# Mutating an antibody Fv against a Bacillus DUF192 domain-containing protein

Target, a DUF192 domain-containing protein from Bacillus: MFSKDLPTGCGLHLKPCQSIHTYFMNYAIDVVFVNKRLEVVGIIESMSPRKTSKVFRSAASVFEFPAGTVSRTNTNIGDVLVIKES

Starting Fv, with heavy (HC) and light (LC) chains each numbered sequentially: VH: QVQLVQSGAEVKKPGASVKVSCKASGYIITDYFTSWVRQAPGQGIEWMGWILGNQGSTNYAQKVQGRVTMTTDRSTSTAYMDLRSLRSDDTAVYYCARHEEDDDPEISEIDGLGVWGQGTTVTVSS VL: DVVMTQSPLSLPVTLGQPASISCRSSQSLLHSDGNTYLNWFQQRPGQSPRRLIYKVSNRASGVPDRFSGSGSGTDFTLKISRVEAEDVGFYYCMQEYQGPLTFGGGTKVEIK

Co-folded model of the target and the binder:
Amino acid sequence: MFSKDLPTGCGLHLKPCQSIHTYFMNYAIDVVFVNKRLEVVGIIESMSPRKTSKVFRSAASVFEFPAGTVSRTNTNIGDVLVIKES
Amino acid sequence: QVQLVQSGAEVKKPGASVKVSCKASGYIITDYFTSWVRQAPGQGIEWMGWILGNQGSTNYAQKVQGRVTMTTDRSTSTAYMDLRSLRSDDTAVYYCARHEEDDDPEISEIDGLGVWGQGTTVTVSS
Amino acid sequence: DVVMTQSPLSLPVTLGQPASISCRSSQSLLHSDGNTYLNWFQQRPGQSPRRLIYKVSNRASGVPDRFSGSGSGTDFTLKISRVEAEDVGFYYCMQEYQGPLTFGGGTKVEIK
Repeated sequence: MFSKDLPTGCGLHLKPCQSIHTYFMNYAIDVVFVNKRLEVVGIIESMSPRKTSKVFRSAASVFEFPAGTVSRTNTNIGDVLVIKES
Repeated sequence: QVQLVQSGAEVKKPGASVKVSCKASGYIITDYFTSWVRQAPGQGIEWMGWILGNQGSTNYAQKVQGRVTMTTDRSTSTAYMDLRSLRSDDTAVYYCARHEEDDDPEISEIDGLGVWGQGTTVTVSS
Repeated sequence: DVVMTQSPLSLPVTLGQPASISCRSSQSLLHSDGNTYLNWFQQRPGQSPRRLIYKVSNRASGVPDRFSGSGSGTDFTLKISRVEAEDVGFYYCMQEYQGPLTFGGGTKVEIK
């Protein structure tokens, strides 16, 4: 299990949340589903506009980041996210 | 067969509210985006907003923001549109319409308004 | 908001002849996913709208092949190759490129 520091100023945190949509968006996003311990339980990289995801039943909340964030930070299922506030 | 059936016509006075229902047959309404639109007598079509019940997600047109609440009930497969503080220019036929989706098991694409209710006439007069 | 402008407002047609309706958007409807989100709807007298065309040129299920859509960017056309009596009514374009969803003002098709 690896801890990851992801900047909250670069993304949106939605809770409670188990599924997401991009209906009125014009660009792709990275979507990271986490449980209550902020452990990654689902990832959608470069989720295109005009989509809706399946329900991730073990998710408690979702982070939305600019597309490419997951790849750039090497974020994987099982990682534990650390939120840093300024 | 997929079908949307709306509640009956309403006559209201200015300042009242109206709640229009839209019952889905052949599918569960919370699984799809449902838009509400309206059409004033002799006029074009105006979008009011959408709801996606499974995600608790709504989006309202600016013109009705603050006066409209859209909800769904999964157990009855029914969508509702509640419009408050009615004015005479709210007189219209109100339609619910389902957004289409492909059947991808992981991530579905959302498409246009493929299934329409029969319409509900709301008349607001003093 | 994306403004949708239709022309003509009224279109009297002769049975069996072609008809053409124009729709112009105030900005490109080409989305980052490569699709163009322009729809056409038919509303027969006393009925709810019915989707005819989606993504510019795709016919919805059950729509006769005499209906066709074309265009790109900001300029779009709905054509009826041979008008039939049942084609009387209003026709609307709609953009689904971005919120709020917006419709053209409508074109009344009637038999002359």

All structures and binding effects described here come from computational prediction, not from experiments.

## Trial 1

With HC Asn59Ser, HC Glu109Pro and LC Ser32Lys, predicted affinity falls sharply. In the incumbent, HC Asn59 touches target Phe24, HC Glu109 lies against target Lys51, and LC Ser32 hydrogen-bonds to the backbone of target Asn26. The variant cannot be placed reliably. Proline may distort CDR-H3, whose neighbouring residues pair with the target's backbone.

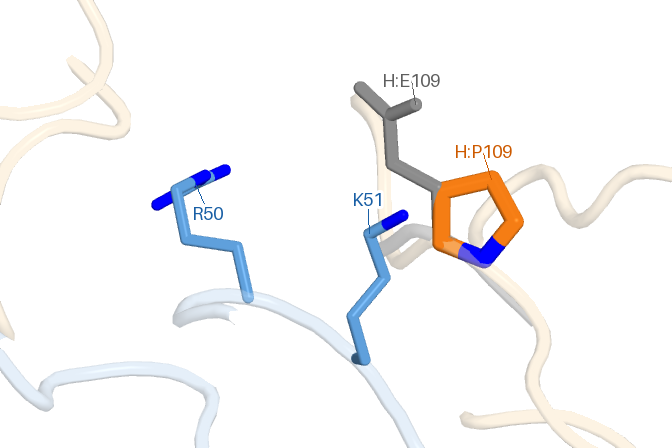
HC Glu109Pro near target Arg50 and Lys51, with the old side chain gray, the new one orange and target residues blue. Here and below, any dashes link polar atoms that lie close in one sampled model; some don't hold up in repeat predictions, and the text doesn't count them.

## Trial 2

The combination of HC Trp50Thr, HC Leu52Asn and LC Glu96Trp ranks lower. HC Trp50 and Leu52 cover target His21, with the tryptophan also reaching Tyr23 and Phe24, while LC Glu96 forms a salt bridge with target Arg50. No dependable pose emerges, but losing both nonpolar surface and a charge pair is plausibly costly.

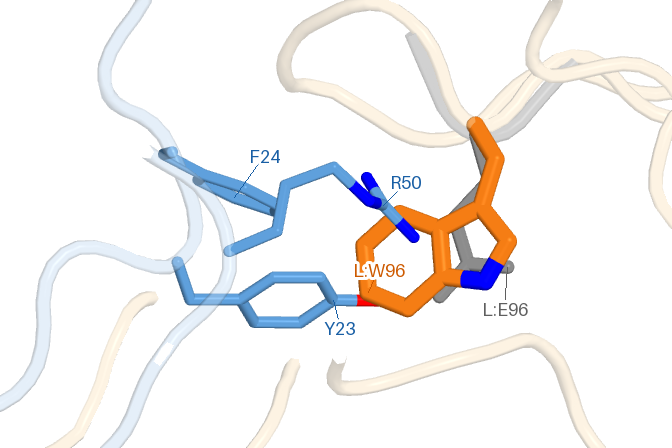
LC Glu96Trp laid onto the earlier design's pose, beside target Tyr23, Phe24 and Arg50.

## Trial 3

HC Ile107Thr, HC Ile110Phe and LC Glu96Gln are expected to hurt badly. HC Ile107 rests on target Ile44 and Lys51, and HC Ile110 sits among target Tyr23, Arg50, Lys51 and Thr52. The variant's placement is uncertain. Phenylalanine may crowd that niche, and glutamine lacks the charge that pairs with Arg50.

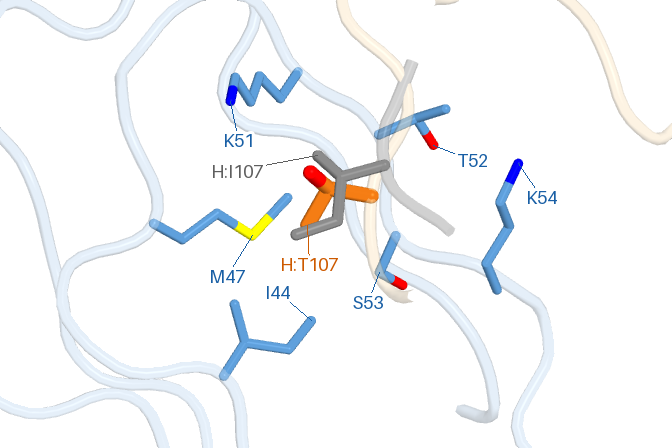
HC Ile107Thr with target Ile44, Met47 and Lys51 through Lys54.

## Trial 4

HC Glu109Tyr, LC His31Arg and LC Tyr37Trp rank far below the incumbent. LC His31 and Tyr37 both lie against target Arg50, and the histidine also hydrogen-bonds to target Asn26 and the Met25 backbone. Without a trustworthy pose, I can only suspect that adding positive charge near Arg50 and removing an acid beside target Lys51 suit this basic patch poorly.

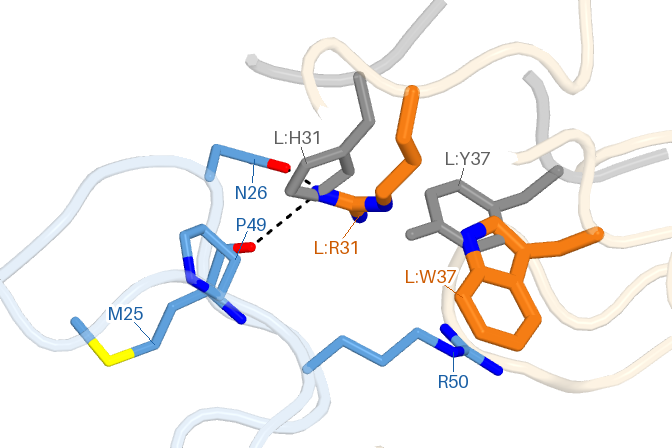
LC His31Arg and Tyr37Trp with target Met25, Asn26, Pro49 and Arg50.

## Trial 5

Predicted affinity falls steeply with HC Gln55Leu, Asn59Leu and Ile107His. HC Gln55, in CDR-H2, hydrogen-bonds to target Ser19 and Thr52 and to the backbone of Ile20 and His21. A leucine side chain can make none of these bonds, a likely liability, though the unresolved pose leaves the cause open.

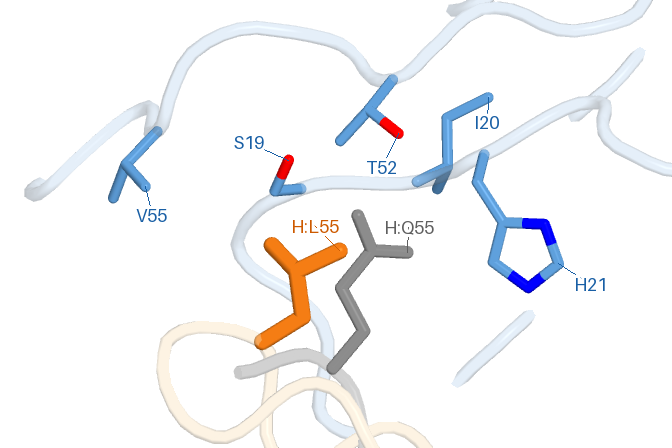
HC Gln55Leu among target Ser19, Ile20, His21, Thr52 and Val55.

## Trial 6

HC Glu106Val, HC Ile107Glu and LC Glu96Asp rank higher and are carried forward. HC Val106 gives up a salt bridge to target Lys54, keeps the backbone hydrogen bond to it, and gains contact with Ile44. HC Glu107 now lies against target Met47 and Lys51. The shorter LC Asp96 retains the salt bridge to target Arg50 but loses touch with Tyr23.

Swapping the acidic and greasy positions in CDR-H3 may match the surface better, with valine covering Ile44 and a carboxylate near Lys51.

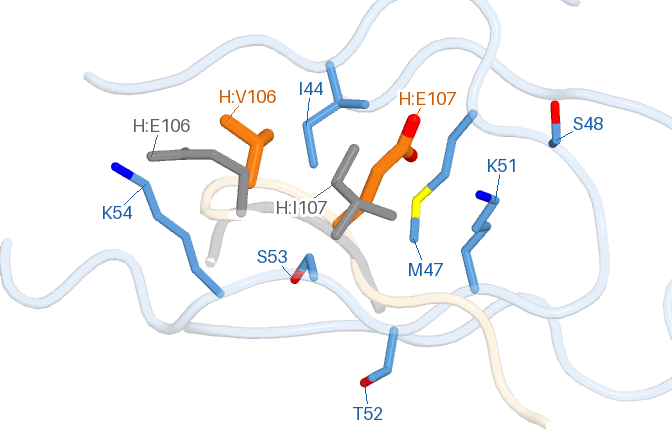
HC Ile107Glu and Glu106Val with target Ile44, Met47, Lys51 and Lys54.

## Trial 7

HC Glu101Leu, LC His31Phe and LC Tyr97Ser are expected to help, and this variant becomes the incumbent. In CDR-H3, HC Leu101 settles against target Thr52, which the glutamate only grazed. LC Phe31 keeps the histidine's contacts with target Pro49 and Arg50, while LC 97 remains marginal to Arg50. LC Asp96 also picks up a hydrogen bond to target Tyr23. Better nonpolar packing is a reasonable explanation, though no single mutation can be credited.

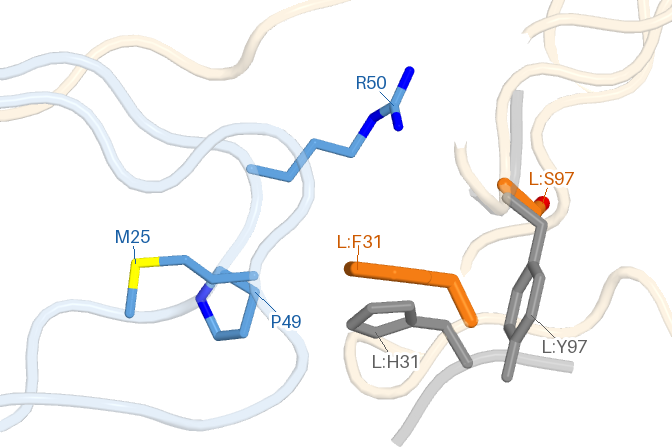
LC His31Phe and Tyr97Ser near target Met25, Pro49 and Arg50.

## Trial 8

With HC Thr58Ala and Ser108Tyr, the design ranks much lower. HC Thr58, in CDR-H2, has no lasting target contact, and HC Ser108 pairs with target Thr52 through its backbone, as tyrosine could too. The variant has no reliable pose, and the old contacts do not explain the drop.

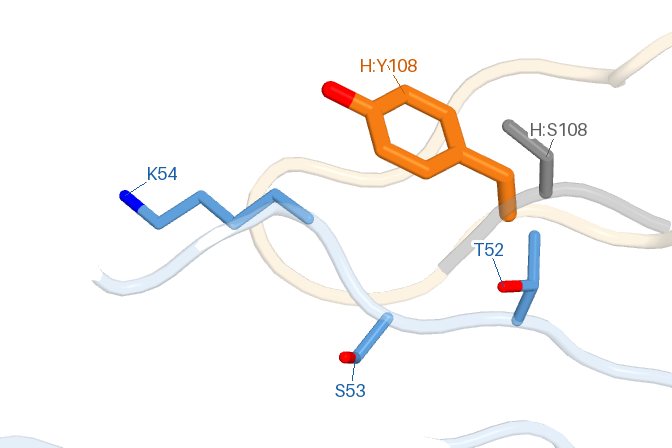
HC Ser108Tyr beside target Thr52, Ser53 and Lys54.

## Trial 9

HC Phe33Leu and Ser57Gln are expected to hurt considerably. In CDR-H1, HC Leu33 still touches target Tyr23 but no longer reaches His21. HC Gln57 trades serine's hydrogen bond to His21 for bonds to the backbone of target Ser19 and His21. Meanwhile, HC Gln55 loses target Ser19 and HC Trp47 loses target Phe24. The new bonds apparently fail to repay this wider disturbance.

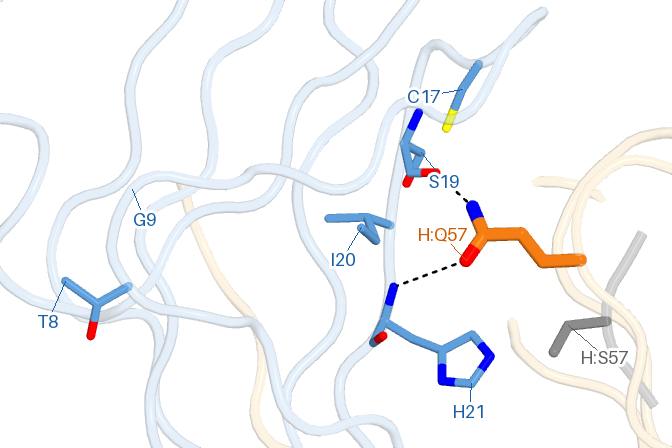
HC Ser57Gln near target Ser19, Ile20 and His21.

## Trial 10

HC Phe33Tyr with Glu107Ile makes predicted affinity fall a long way, and no clear pose results. The added hydroxyl may fit poorly where HC Phe33 meets target His21 and Tyr23. The reversion at HC 107, now beside target Met47, removes an acid and puts isoleucine next to HC Val106, a pairing the starting design never had.

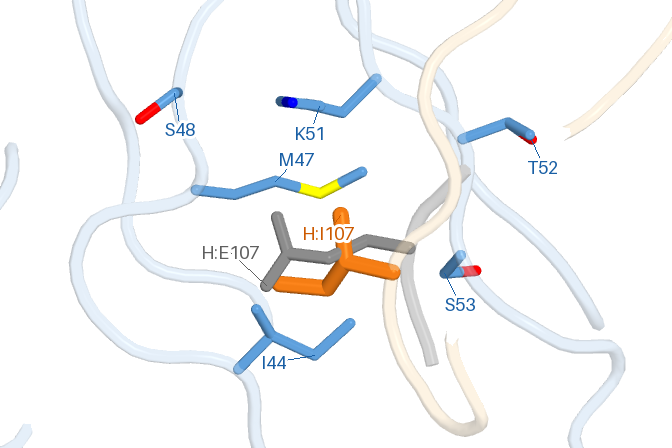
HC Glu107Ile with target Ile44, Met47 and Lys51.

## Trial 11

Together, HC Gly56Asn, Thr58Ala and Ser108Tyr rank far lower. HC Tyr108 keeps the backbone bond to target Thr52 and lays its ring along Thr52, Ser53 and Lys54. HC Phe33 gains contact with Thr52 as well. Neither HC 56 nor HC 58 engages the target steadily, before or after. The added contacts give no account of the loss.

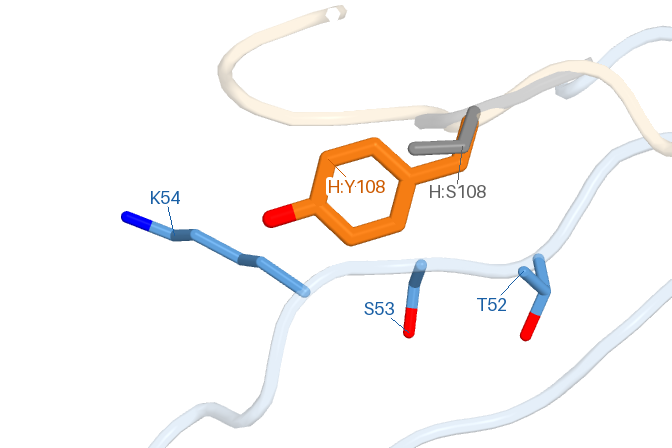
HC Ser108Tyr alongside target Thr52, Ser53 and Lys54.

## Trial 12

Predicted affinity rises with HC Gly56Asn and Ser108Tyr, and both are kept. HC Tyr108 again covers target Thr52 through Lys54, and HC Phe33 reaches Thr52, while HC Glu107 leaves target Met47. The broader packing may explain the gain, although HC Asn56, with no steady contact, could contribute indirectly.

This variant differs from the previous one only in retaining HC Thr58, so alanine there is what separates their outcomes. Perhaps the threonine supports the shape of CDR-H2.

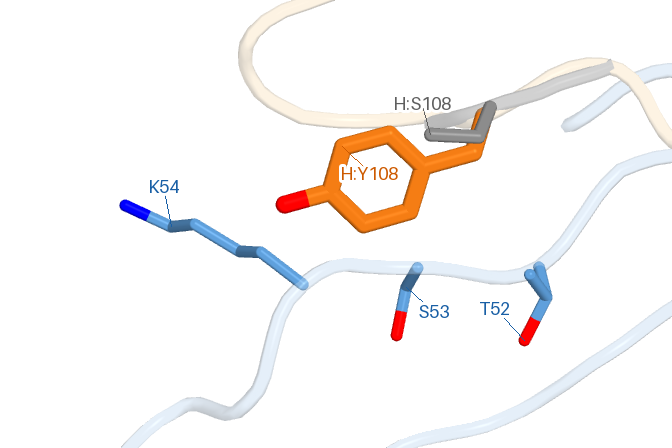
HC Ser108Tyr with target Thr52, Ser53 and Lys54.

## Trial 13

HC Phe33Tyr, HC Leu52Glu and LC Tyr37Asp rank far beneath the incumbent, and their pose is uncertain. Both HC sites lie against target His21, where the new polar groups may be costly to bury. LC Asp37 could in principle attract target Arg50, but it removes the ring that rests against that arginine.

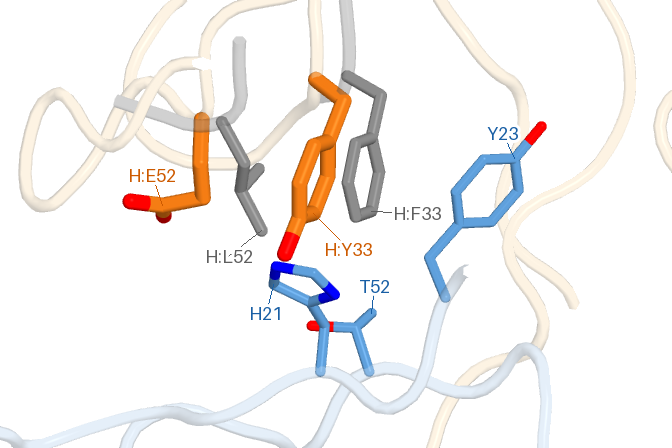
HC Phe33Tyr and Leu52Glu with target His21, Tyr23 and Thr52.

## Trial 14

HC Glu107Tyr and LC Phe31Tyr are expected to hurt substantially. HC Tyr107 adds target Met47 to the glutamate's current contacts with Ile44 and Lys51, and LC Tyr31 gains a hydrogen bond to the backbone of target Met25. However, HC Tyr108 loses target Ser53. Crowding in CDR-H3 or the missing charge near Lys51 may outweigh these additions.

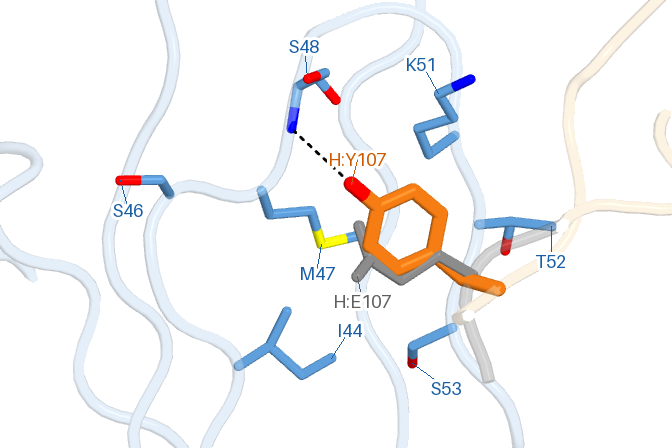
HC Glu107Tyr among target Ile44, Met47 and Lys51.

## Trial 15

Predicted affinity falls with HC Phe33Val and LC Phe31Leu. HC Val33 holds target Tyr23 but loses His21 and Thr52, while LC Leu31 leaves target Pro49 and only brushes Arg50. HC Glu107 gains a salt bridge to target Lys51, which apparently cannot make up for the two rings.

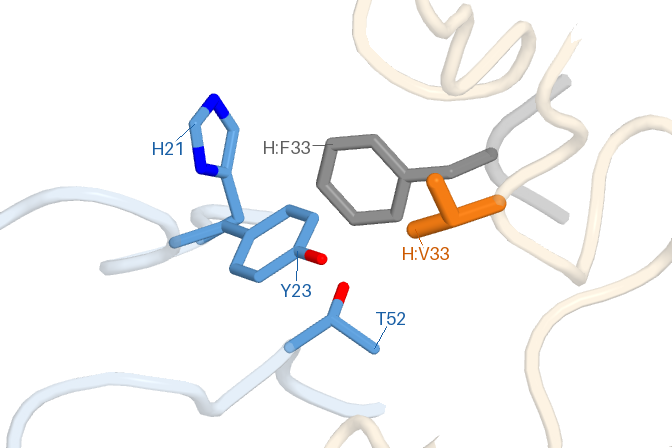
HC Phe33Val with target His21, Tyr23 and Thr52.

## What the predictions favor

The best design comes from trial 12. It ranks far above the start and has a confidently predicted interface. It carries HC Gly56Asn, Glu101Leu, Glu106Val, Ile107Glu and Ser108Tyr, with LC His31Phe, Glu96Asp and Tyr97Ser.

Final Fv: VH: QVQLVQSGAEVKKPGASVKVSCKASGYIITDYFTSWVRQAPGQGIEWMGWILGNQNSTNYAQKVQGRVTMTTDRSTSTAYMDLRSLRSDDTAVYYCARHELDDDPVEYEIDGLGVWGQGTTVTVSS VL: DVVMTQSPLSLPVTLGQPASISCRSSQSLLFSDGNTYLNWFQQRPGQSPRRLIYKVSNRASGVPDRFSGSGSGTDFTLKISRVEAEDVGFYYCMQDSQGPLTFGGGTKVEIK

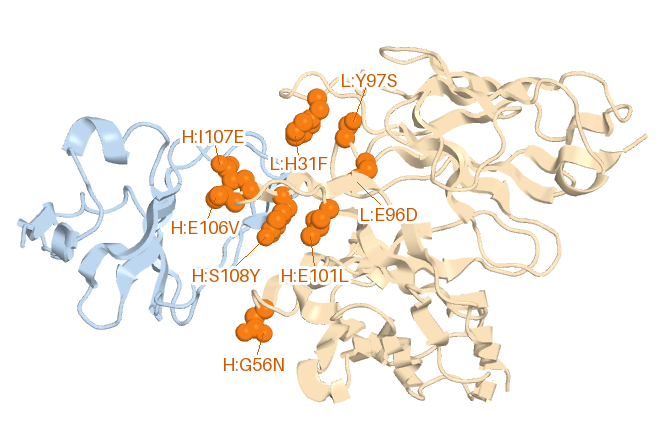
The final complex, with the target pale blue, the binder pale orange and side chains that differ from the start as orange spheres.

Since mutations came in groups, most preferences are inferences. Around target His21, Tyr23 and Phe24, the predictions favor aromatic and nonpolar cover from HC Phe33, Trp47, Trp50 and Leu52, with HC Gln55 and Ser57 supplying hydrogen bonds to the target's Ser19–His21 loop.

Along target Arg50 through Lys54, they favor CDR-H3 backbone pairing at HC 106, 108 and 110. The preferred side chains are nonpolar at HC 101, 106 and 110, acidic at HC 107 near Lys51, and aromatic at HC 108. Target Arg50 appears to want a carboxylate at LC 96 and flanking rings at LC 31 and 37.

The predictions argue against alanine at HC 58, despite its lack of contact. More tentatively, avoid replacing HC Phe33, putting proline at HC 109, removing the acid at LC 96, or adding positive charge near target Arg50.